# Side-chain swaps in a minibinder against amino-acid acetyltransferase

The starting design is a 66-residue minibinder that lays its second helix against a largely helical patch of a gammaproteobacterial amino-acid acetyltransferase. All structures and binding outcomes here are computed predictions, not measurements.

Target sequence, possibly one domain of the enzyme: MHEVKTLKYKQAHLSDLTKILELLETYELPTSDFKDHISNFIVAENNNMIAGVGAFETCGNLGLLRSFAVRQSHKNQGIAEQIFNLVKTKAKDSGINRFYLLTTTASQYFKRLGFTSCNRDDVPSSIKATKQFNELCPSSAVVMVLNL

Starting binder: NLKLVLEEFRRLYPDYTEKDFYIAYALYQFGRRKGKSDEEIKKFLIDNKFTPEVAEFLVEKFKKLQ

In silico complex, binder last:
């Protein structure tokens, strides 16, 4: 059956891992710390194709959004927002009350989701200590914050 | 075959899970597709919290499945 407009949203499964890695690489997102946060991945899939992914890293009661990508063929269908809503629910259920993210290209999109820009001096030490913040994202990335 | 490697892995390294094994296999396959050497893939596994001993074991076993 062909379900062109219907996507299944789920937590990542073992069978998804290689496909997730390929999507992250396609969008030049980090893969060097994949095992550290694989349990917090949400995927959007159709017929064993992954159309989108998104995740968070836990820093105590804070979360760092990361690894958001939507395949070009599926953009502008609300997929990133749906993934974000599920990531948000999972994070809140884990006791997280604030999200941070780093972005070079998507600040307008995340502003639409309620994020606001944040000075790097105001970023908590637990977020600054992450590999994403210290090593993986360029220093030119904008830091954004959202209270949950 | 991959299942035999999994069975041997679980016997030798019981503190690792079946999930860990399949994560390592996914990382190996990805590294090979990117043209990484065995040493580069071993480092990739170590970066992902596999010990050097386990990374060596897995890379050696996975390459024999080729």
């Amino acid at each position: 059956m062909h379900e062109v407009k219907t996507l299944k949203y789920k937590q990542a499964h073992l069978s998804d891992l290689t496909k997730i890695l390929e999507l992250l690489e396609t969008y030049e997102l980090p893969t060097s710390d994949f095992k550290d946060h694989i349990s917090n991945f949400i995927v959007a899939e159709n017929n064993n194709m992954i159309a989108g992914v998104g995740a968070f890293e836990t820093c105590g009661n804070l979360g760092l959004l990361r690894s958001f990508a939507v395949r070009q063929s599926h953009k502008n269908q609300g997929i990133a927002e749906q993934i974000f809503n599920l990531v948000k629910t999972k994070a809140k259920d884990s006791g997280i009350n604030r999200f941070y993210l780093l972005t070079t290209t998507a600040s307008q999109y995340f502003k639409r989701l309620g994020f606001t820009s944040c000075n790097r001096d105001d970023v908590p030490s637990s977020i600054k200590a992450t590999k994403q913040f210290n090593e993986l994202c360029p220093s030119s990335a904008v830091v954004m914050v959202l209270n949950l | 075959n991959l299942k035999l490697v999994l069975e041997e892995f679980r016997r030798l390294y019981p503190d690792y899970t079946e999930k860990d094994f399949y994560i390592a296999y996914a990382l190996y396959q990805f590294g090979r597709r990117k043209g990484k050497s065995d040493e580069e893939i071993k480092k990739f596994l170590i970066d992902n919290k596999f010990t050097p001993e386990v990374a060596e074991f897995l890379v050696e076993k996975f390459k024999k499945l080729q």

Along helix 2, binder Tyr22, Ala26 and Leu27 rest on target Leu14, Leu17 and Leu21, respectively. Binder Phe30 covers target Leu21, Glu22 and Glu25, while binder Arg33 and Lys34 form salt bridges with those glutamates. Binder Asp20, Ile23, Asn48 and Phe50 surround target Lys35.

From helix 3, binder Phe44 meets target Thr31, and binder Asn48 hydrogen-bonds to the target backbone. Just beyond, binder Lys49 pairs with target Asp36.

Each variant is made from the baseline, the best design so far, and compared with it. Below, residues belong to the binder unless marked as the target's.

## 1. A26F/F30M

Is the design predicted to bind worse after A26F/F30M than the baseline does?

Result: Yes, it is predicted to bind far worse. Ala26 and Phe30 in helix 2 ordinarily sit on target Leu17 and Leu21, but the variant cannot be placed reliably. A ring may be too bulky for the alanine's space, though the methionine could also contribute. The starting design remains the baseline.

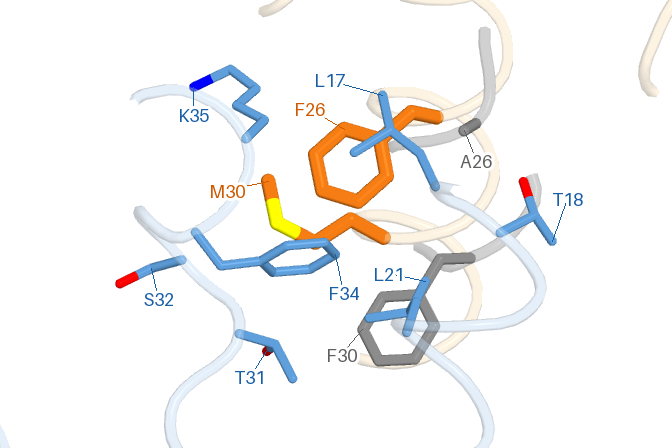
A26F/F30M near target Leu17, Thr18 and Leu21, with old side chains in gray, new ones in orange and target residues in blue. These views use one predicted model apiece and draw its polar contacts as dashes; the text goes by what most predictions agree on, which may be fewer bonds.

## 2. K19H/L27A

Does K19H/L27A favor or disfavor predicted binding?

Result: It disfavors predicted binding, and the baseline stands. In helix 2, Lys19 only grazes the target, whereas Leu27 rests on target Leu21. The variant's position is uncertain, but alanine plausibly leaves that hydrophobic surface less well covered.

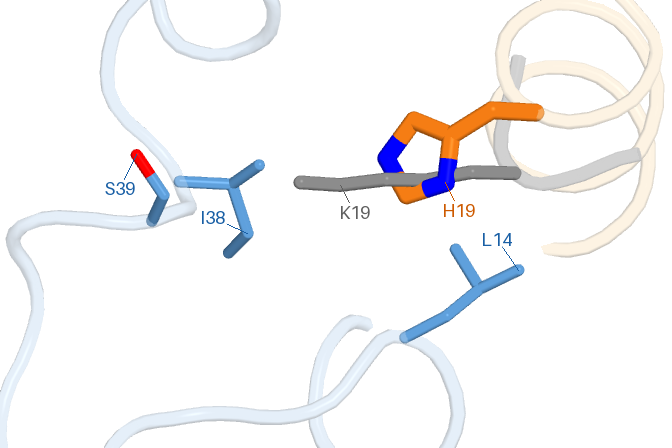
K19H beside target Leu14, Ile38 and Ser39.

## 3. L27I/N48H

True or false: L27I/N48H would cost the binder some of its predicted binding.

Result: True, predicted binding is lost. Leu27 contacts target Leu21, and Asn48 bonds to the backbone of target Ser32, Phe34 and Lys35. No dependable arrangement emerges after the swaps. Isoleucine branches closer to the backbone and histidine replaces an amide with a ring, so either might spoil the fit. Neither is kept.

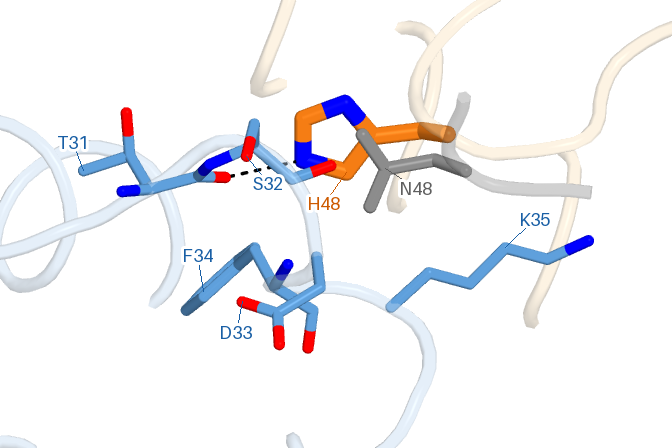
N48H beside the target stretch from Thr31 to Lys35.

## 4. Y22E/F30K

Would you expect Y22E/F30K to help the binder engage the target?

Result: No, it is predicted to hinder engagement greatly. The rings of Tyr22 and Phe30 cover target Leu14 and Leu21, and their charged replacements probably make poor partners for leucines. The variant finds no convincing placement and is dropped.

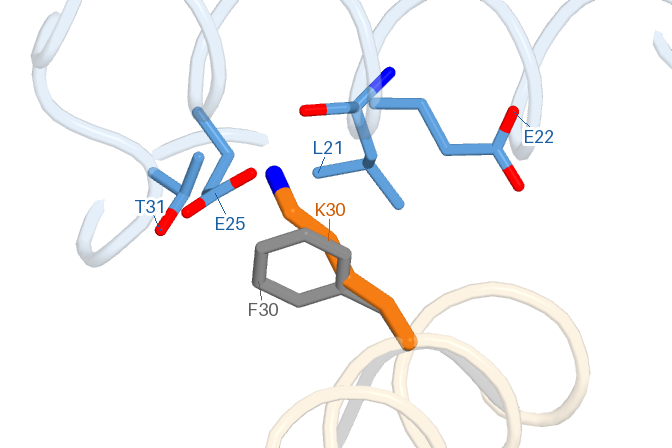
F30K, with the variant laid onto the earlier design's pose, near target Leu21, Glu22 and Glu25.

## 5. K19Y/K34L

Is the K19Y/K34L variant predicted to improve on the baseline?

Result: No, the two are roughly equal in the prediction. Tyr19 settles against target Leu14, which the lysine only brushes. Leu34 still touches target Glu25 but cannot form the lysine's salt bridge. The gain and loss may cancel, and the baseline is unchanged.

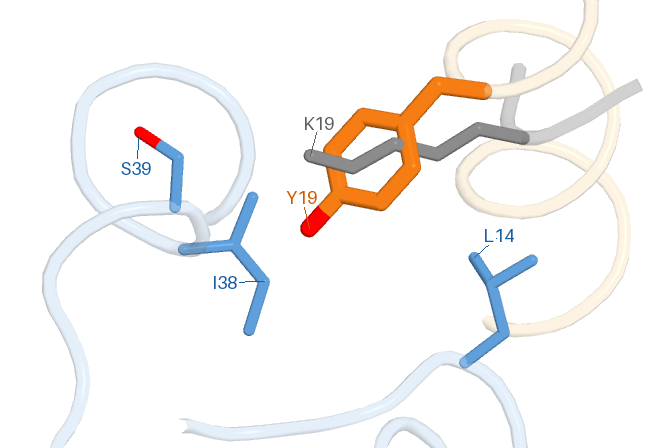
K19Y near target Leu14, Ile38 and Ser39.

## 6. L27F/K34R

Does L27F/K34R leave the design a worse predicted binder than the baseline?

Result: No, it is predicted to bind better. Phe27 keeps the leucine's contact with target Leu21. Arg34 preserves the salt bridge to target Glu25, and also leans on target Glu22 and hydrogen-bonds to target Thr26. Arginine's broad charged tip may suit this polar patch, although the new ring could share the credit.

Elsewhere, Lys36 gains a salt bridge to target Glu25, Ile23 reaches target Leu14, and the Ala26 backbone bonds to target Thr18, while Phe44 leaves target Thr31. Both swaps enter the baseline.

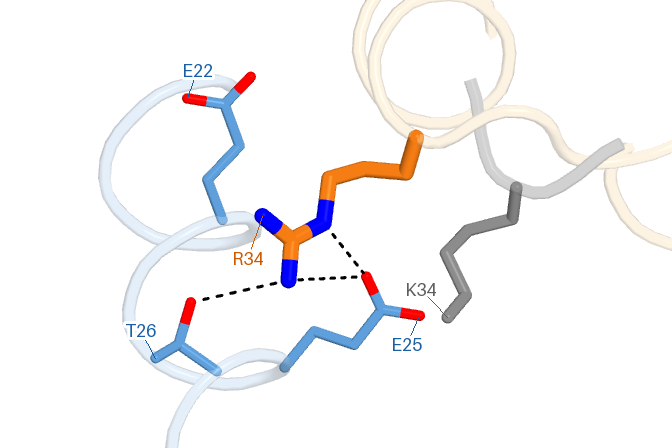
K34R with target Glu22, Glu25 and Thr26.

## 7. R33K/K36L

Is R33K/K36L favorable or unfavorable for modelled binding?

Result: It is strongly unfavorable in the model. Arg33 lies against target Thr18 and pairs with target Glu22, while Lys36, in the loop after helix 2, pairs with target Glu25. The variant has no trustworthy pose, but removing a positive charge beside this acidic patch is a plausible cost. The baseline stands.

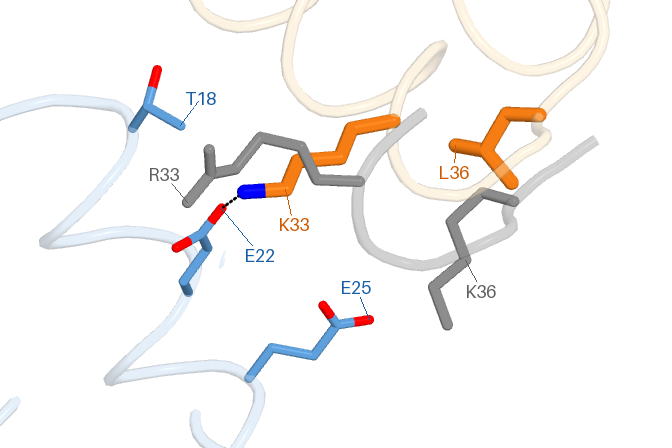
R33K/K36L near target Thr18, Glu22 and Glu25.

## 8. K36N/N48Q

True or false: K36N/N48Q would weaken predicted binding.

Result: True, predicted binding falls sharply. Asn36 loses the lysine's salt bridge to target Glu25 and finds no lasting partner. Gln48, like the asparagine, bonds to the backbone of target Thr31 and Phe34, but trades target Asp33 for target Ser32 and Lys35. Since backbone bonding survives, the missing charge is a reasonable suspect, though not an isolated one. Neither swap is kept.

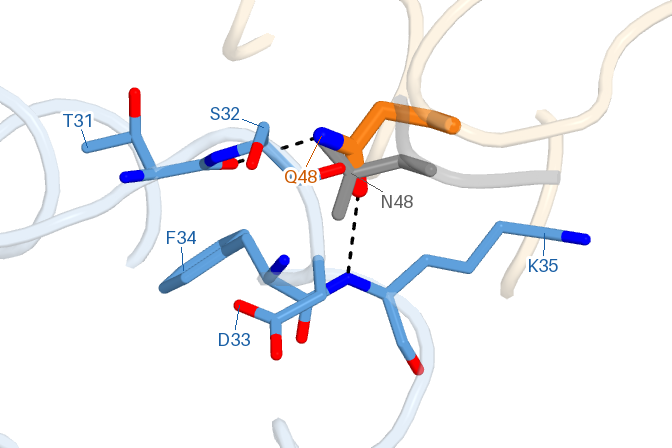
N48Q alongside target residues Thr31 through Lys35.

## 9. R33K/R34A

Should R33K/R34A be expected to help engagement?

Result: No, it is expected to hinder engagement, so the baseline holds. Lys33 maintains the arginine's salt bridge with target Glu22. Ala34, however, gives up the contacts with target Glu22, Glu25 and Thr26, suggesting that a methyl group is too short to serve this patch.

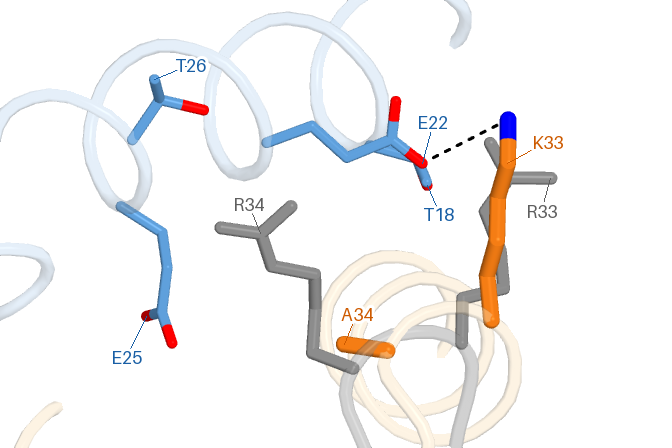
R33K/R34A facing target Thr18, Glu22, Glu25 and Thr26.

## 10. F30Y/N48Y

Does the prediction make F30Y/N48Y an improvement on the baseline?

Result: No, it predicts a large step backward. Phe30 spans target Leu21, Glu22 and Glu25, and Asn48 fits against the target backbone. Tyrosine adds a hydroxyl at the first site and considerable bulk at the second. Crowding is possible, but the variant's placement is too uncertain to tell. It is set aside.

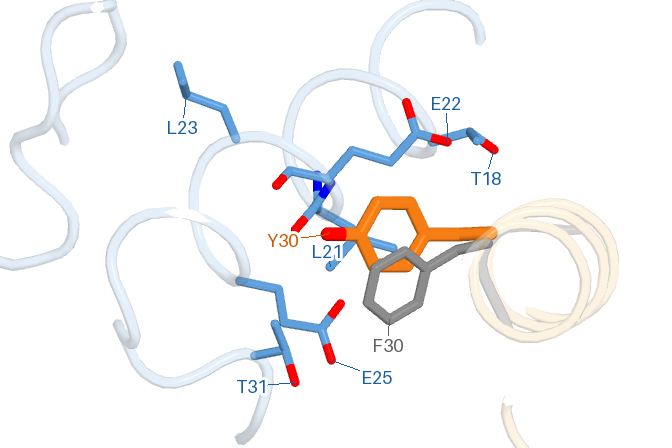
F30Y, with the variant superimposed on the earlier design's pose, near target Thr18, Leu21, Glu22 and Glu25.

## 11. Y22V/I23L

Is predicted binding worse after Y22V/I23L than in the baseline?

Result: Yes, predicted binding is much worse. Val22 skims target Leu14, as the tyrosine does. Leu23 retains the isoleucine's contacts with target Leu17 and Lys35 but loses target Leu14. Phe50 also leaves target Lys35, and Arg34 loses its bond to target Thr26. These modest changes do not fully explain so large a drop. The baseline stays.

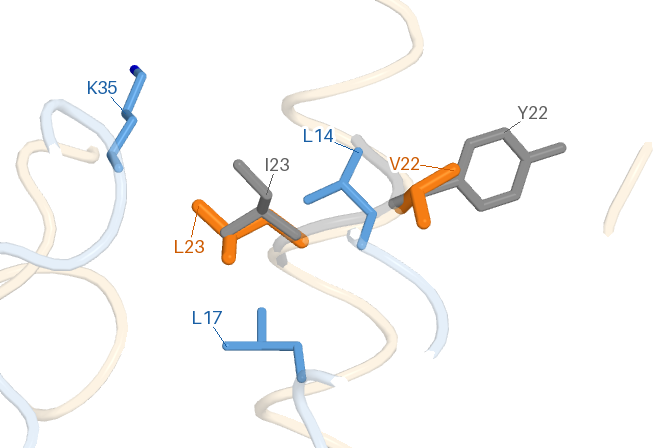
Y22V/I23L against target Leu14, Leu17 and Lys35.

## 12. I23L/K36R

Does I23L/K36R favor or disfavor computed binding?

Result: It heavily disfavors computed binding and is discarded. Ile23 nestles among target Leu14, Leu17 and Lys35, and Lys36 pairs with target Glu25. Both swaps conserve chemical character, yet the variant cannot be positioned with confidence. A second setback involving I23L suggests that isoleucine's shape matters, without clearing Arg36.

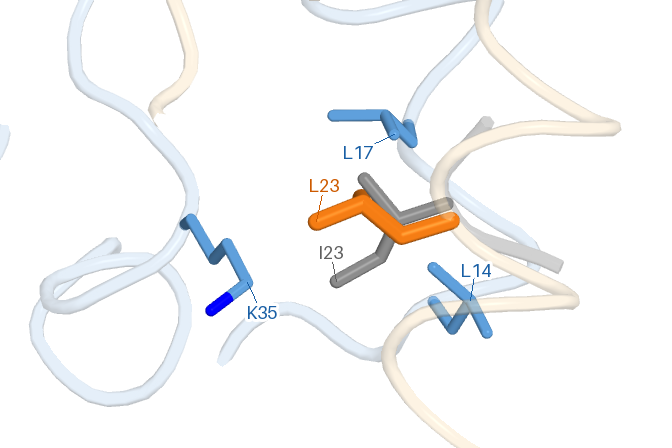
I23L among target Leu14, Leu17 and Lys35.

## 13. F30W/R34K

True or false: F30W/R34K would sacrifice some modelled binding.

Result: True, a great deal of modelled binding is lost. Trp30 still covers target Leu21 and Glu25, but exchanges target Glu22 for target Thr18. Lys34 scarcely reaches target Glu25, losing the arginine's salt bridge and its bond to target Thr26. Because lysine makes that bridge in the starting design, the larger ring may be disturbing its neighbor. Neither swap is retained.

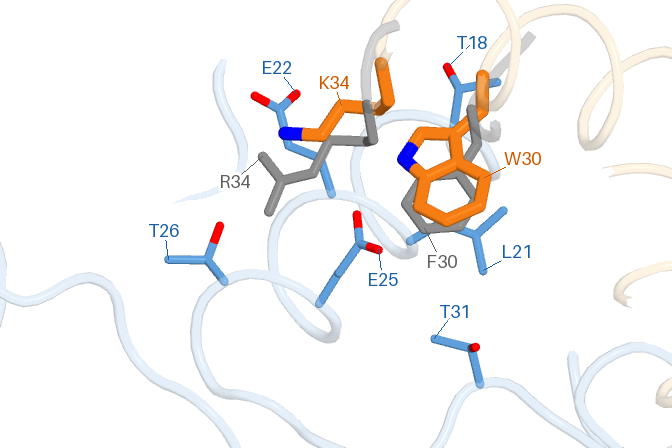
F30W/R34K near target Thr18, Leu21, Glu22, Glu25 and Thr26.

## 14. L6E/D47S

Would you expect L6E/D47S to aid engagement with the target?

Result: No, it is predicted to hinder engagement severely. In helix 3, Ser47 still touches target Ser32 but lacks the aspartate's backbone-to-backbone bond with target Asp33. Arg34 also loses contact with target Glu22 and Thr26. Position 6, in helix 1, has no persistent target contact either way, so any harm from glutamate is probably indirect, perhaps through the binder's fold. The baseline remains.

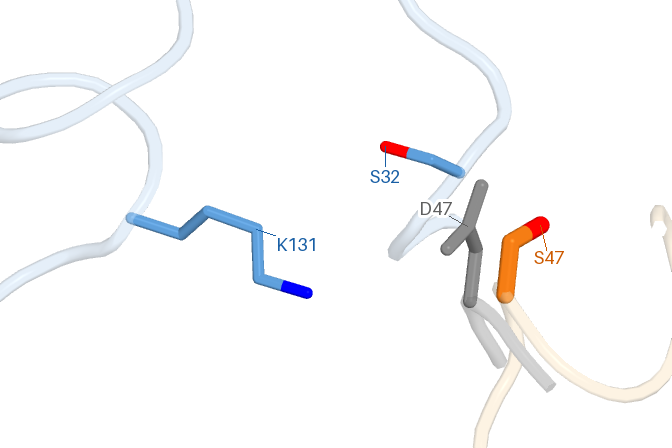
D47S with target Ser32 and Lys131.

## 15. Q29K/K36L

Is Q29K/K36L a predicted improvement over the baseline?

Result: No, it is a major predicted setback and is dropped. Gln29 in helix 2 lightly touches target Thr18, while Lys36 pairs with target Glu25. The variant yields no reliable complex. Another loss accompanying the replacement of Lys36 strengthens the inference that this lysine matters, although it is not changed alone.

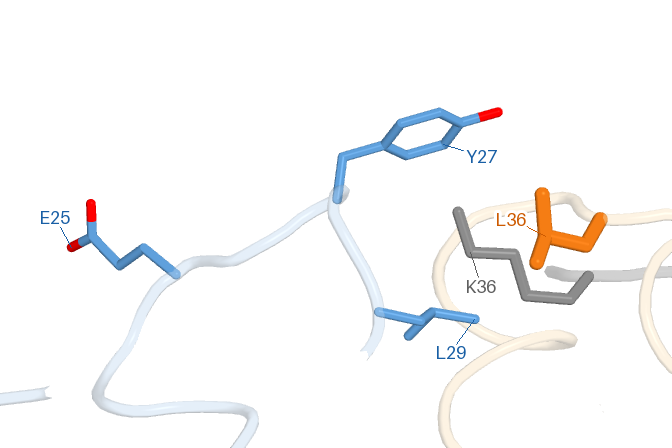
K36L near target Glu25, Tyr27 and Leu29.

## 16. F27L/K49E

Is the F27L/K49E variant modelled as a worse binder than the baseline?

Result: Yes, it is modelled as binding worse. Leu27 only brushes target Leu21, where phenylalanine sits snugly. Lys49 forms salt bridges with target Asp33 and Asp36, whereas Glu49 brings a negative charge close to both. Its new bridge to target Lys131 apparently fails to offset the repulsion and looser packing. Lys36 also loses its bridge to target Glu25. The baseline is kept.

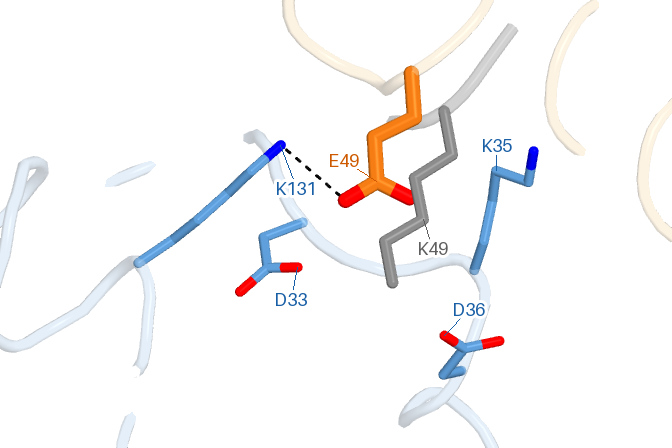
K49E among target Asp33, Lys35, Asp36 and Lys131.

## 17. K19L/Q29E

Does K19L/Q29E favor or disfavor predicted binding?

Result: It favors predicted binding. Where glutamine merely grazes target Thr18, Glu29 lies against it and forms a hydrogen bond, plausibly because a carboxylate is a good acceptor for threonine's hydroxyl. Leu19, like the lysine, makes only glancing contact with target Leu14, but may still contribute. Phe27 gains target Thr31 and Phe34, while Ile23 leaves target Leu14 and Leu17. Both swaps join the baseline.

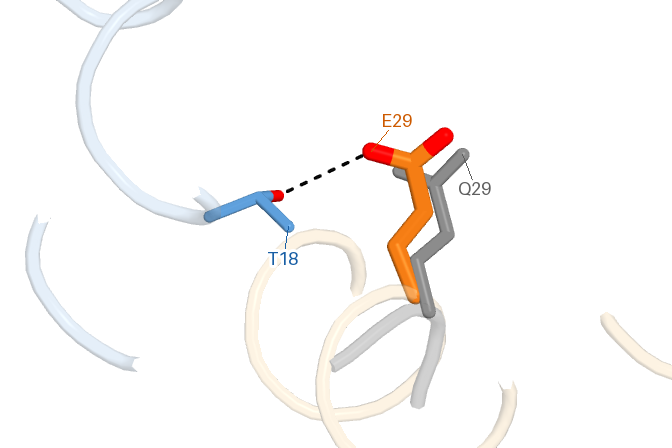
Q29E beside target Thr18.

## 18. F30V/F44Q

True or false: F30V/F44Q would cost the binder some predicted binding.

Result: False; it gains predicted binding. Val30 keeps the ring's contacts with target Leu21 and Glu22, and trades target Glu25 for target Thr18. In helix 3, Gln44 hydrogen-bonds to target Glu25, whereas Phe44 has no stable partner on the target. The smaller valine may give glutamine room, so the swaps could be cooperating. Leu19, Ile23 and Ala26 also gain packing against target Leu14, Phe34 and Thr18, respectively. Both swaps are carried forward.

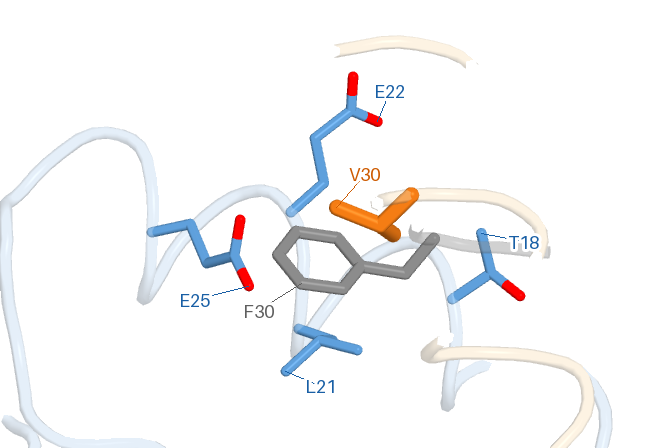
F30V against target Thr18, Leu21, Glu22 and Glu25.

## The resulting design

The best design overall is variant 18, which carries K19L/L27F/Q29E/F30V/K34R/F44Q. It is predicted to bind far better than the starting design, and its interface is modelled with confidence.

Final binder: NLKLVLEEFRRLYPDYTELDFYIAYAFYEVGRRRGKSDEEIKKQLIDNKFTPEVAEFLVEKFKKLQ

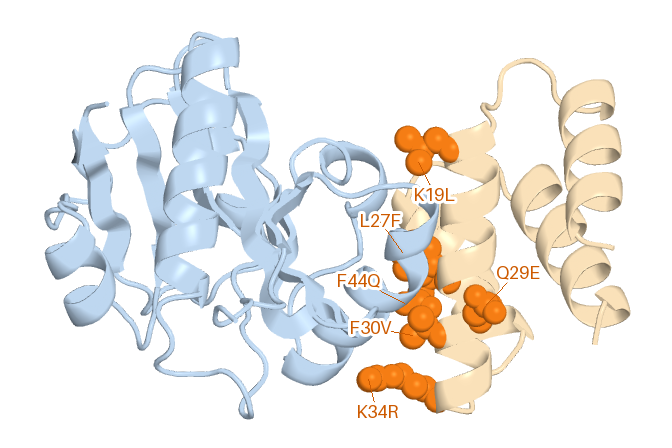
The whole final complex, with the target in pale blue, the binder in pale orange and side chains that differ from the start as orange spheres.

## What this target wants from a binder

Because the swaps come in pairs, preferences at single positions are inferences. The predictions favor a closely fitted hydrophobic face on helix 2: Leu19 and Tyr22 on target Leu14, Ile23 on target Phe34 and Lys35, small Ala26 on target Leu17, and aromatic Phe27 across target Leu21, Thr31 and Phe34. Position 30 needs no ring, since compact valine is favored when paired with Gln44.

Around that face, the predictions favor complementary charges and hydrogen bonds. Positive Arg33, Arg34 and Lys36 serve target Glu22 and Glu25, Lys49 meets target Asp36, and Asp20 meets target Lys35. Glu29 bonds to target Thr18, Gln44 to target Glu25, and the short amide of Asn48 to the target backbone.

The predictions argue against charges over the target's central leucines, extra bulk at positions 26, 30 or 48, shorter side chains in place of Phe27 or Arg34, and an acid at position 49. They also favor leaving Ile23 and Lys36 in place, since every variant that replaces either, even conservatively, is predicted to bind far worse.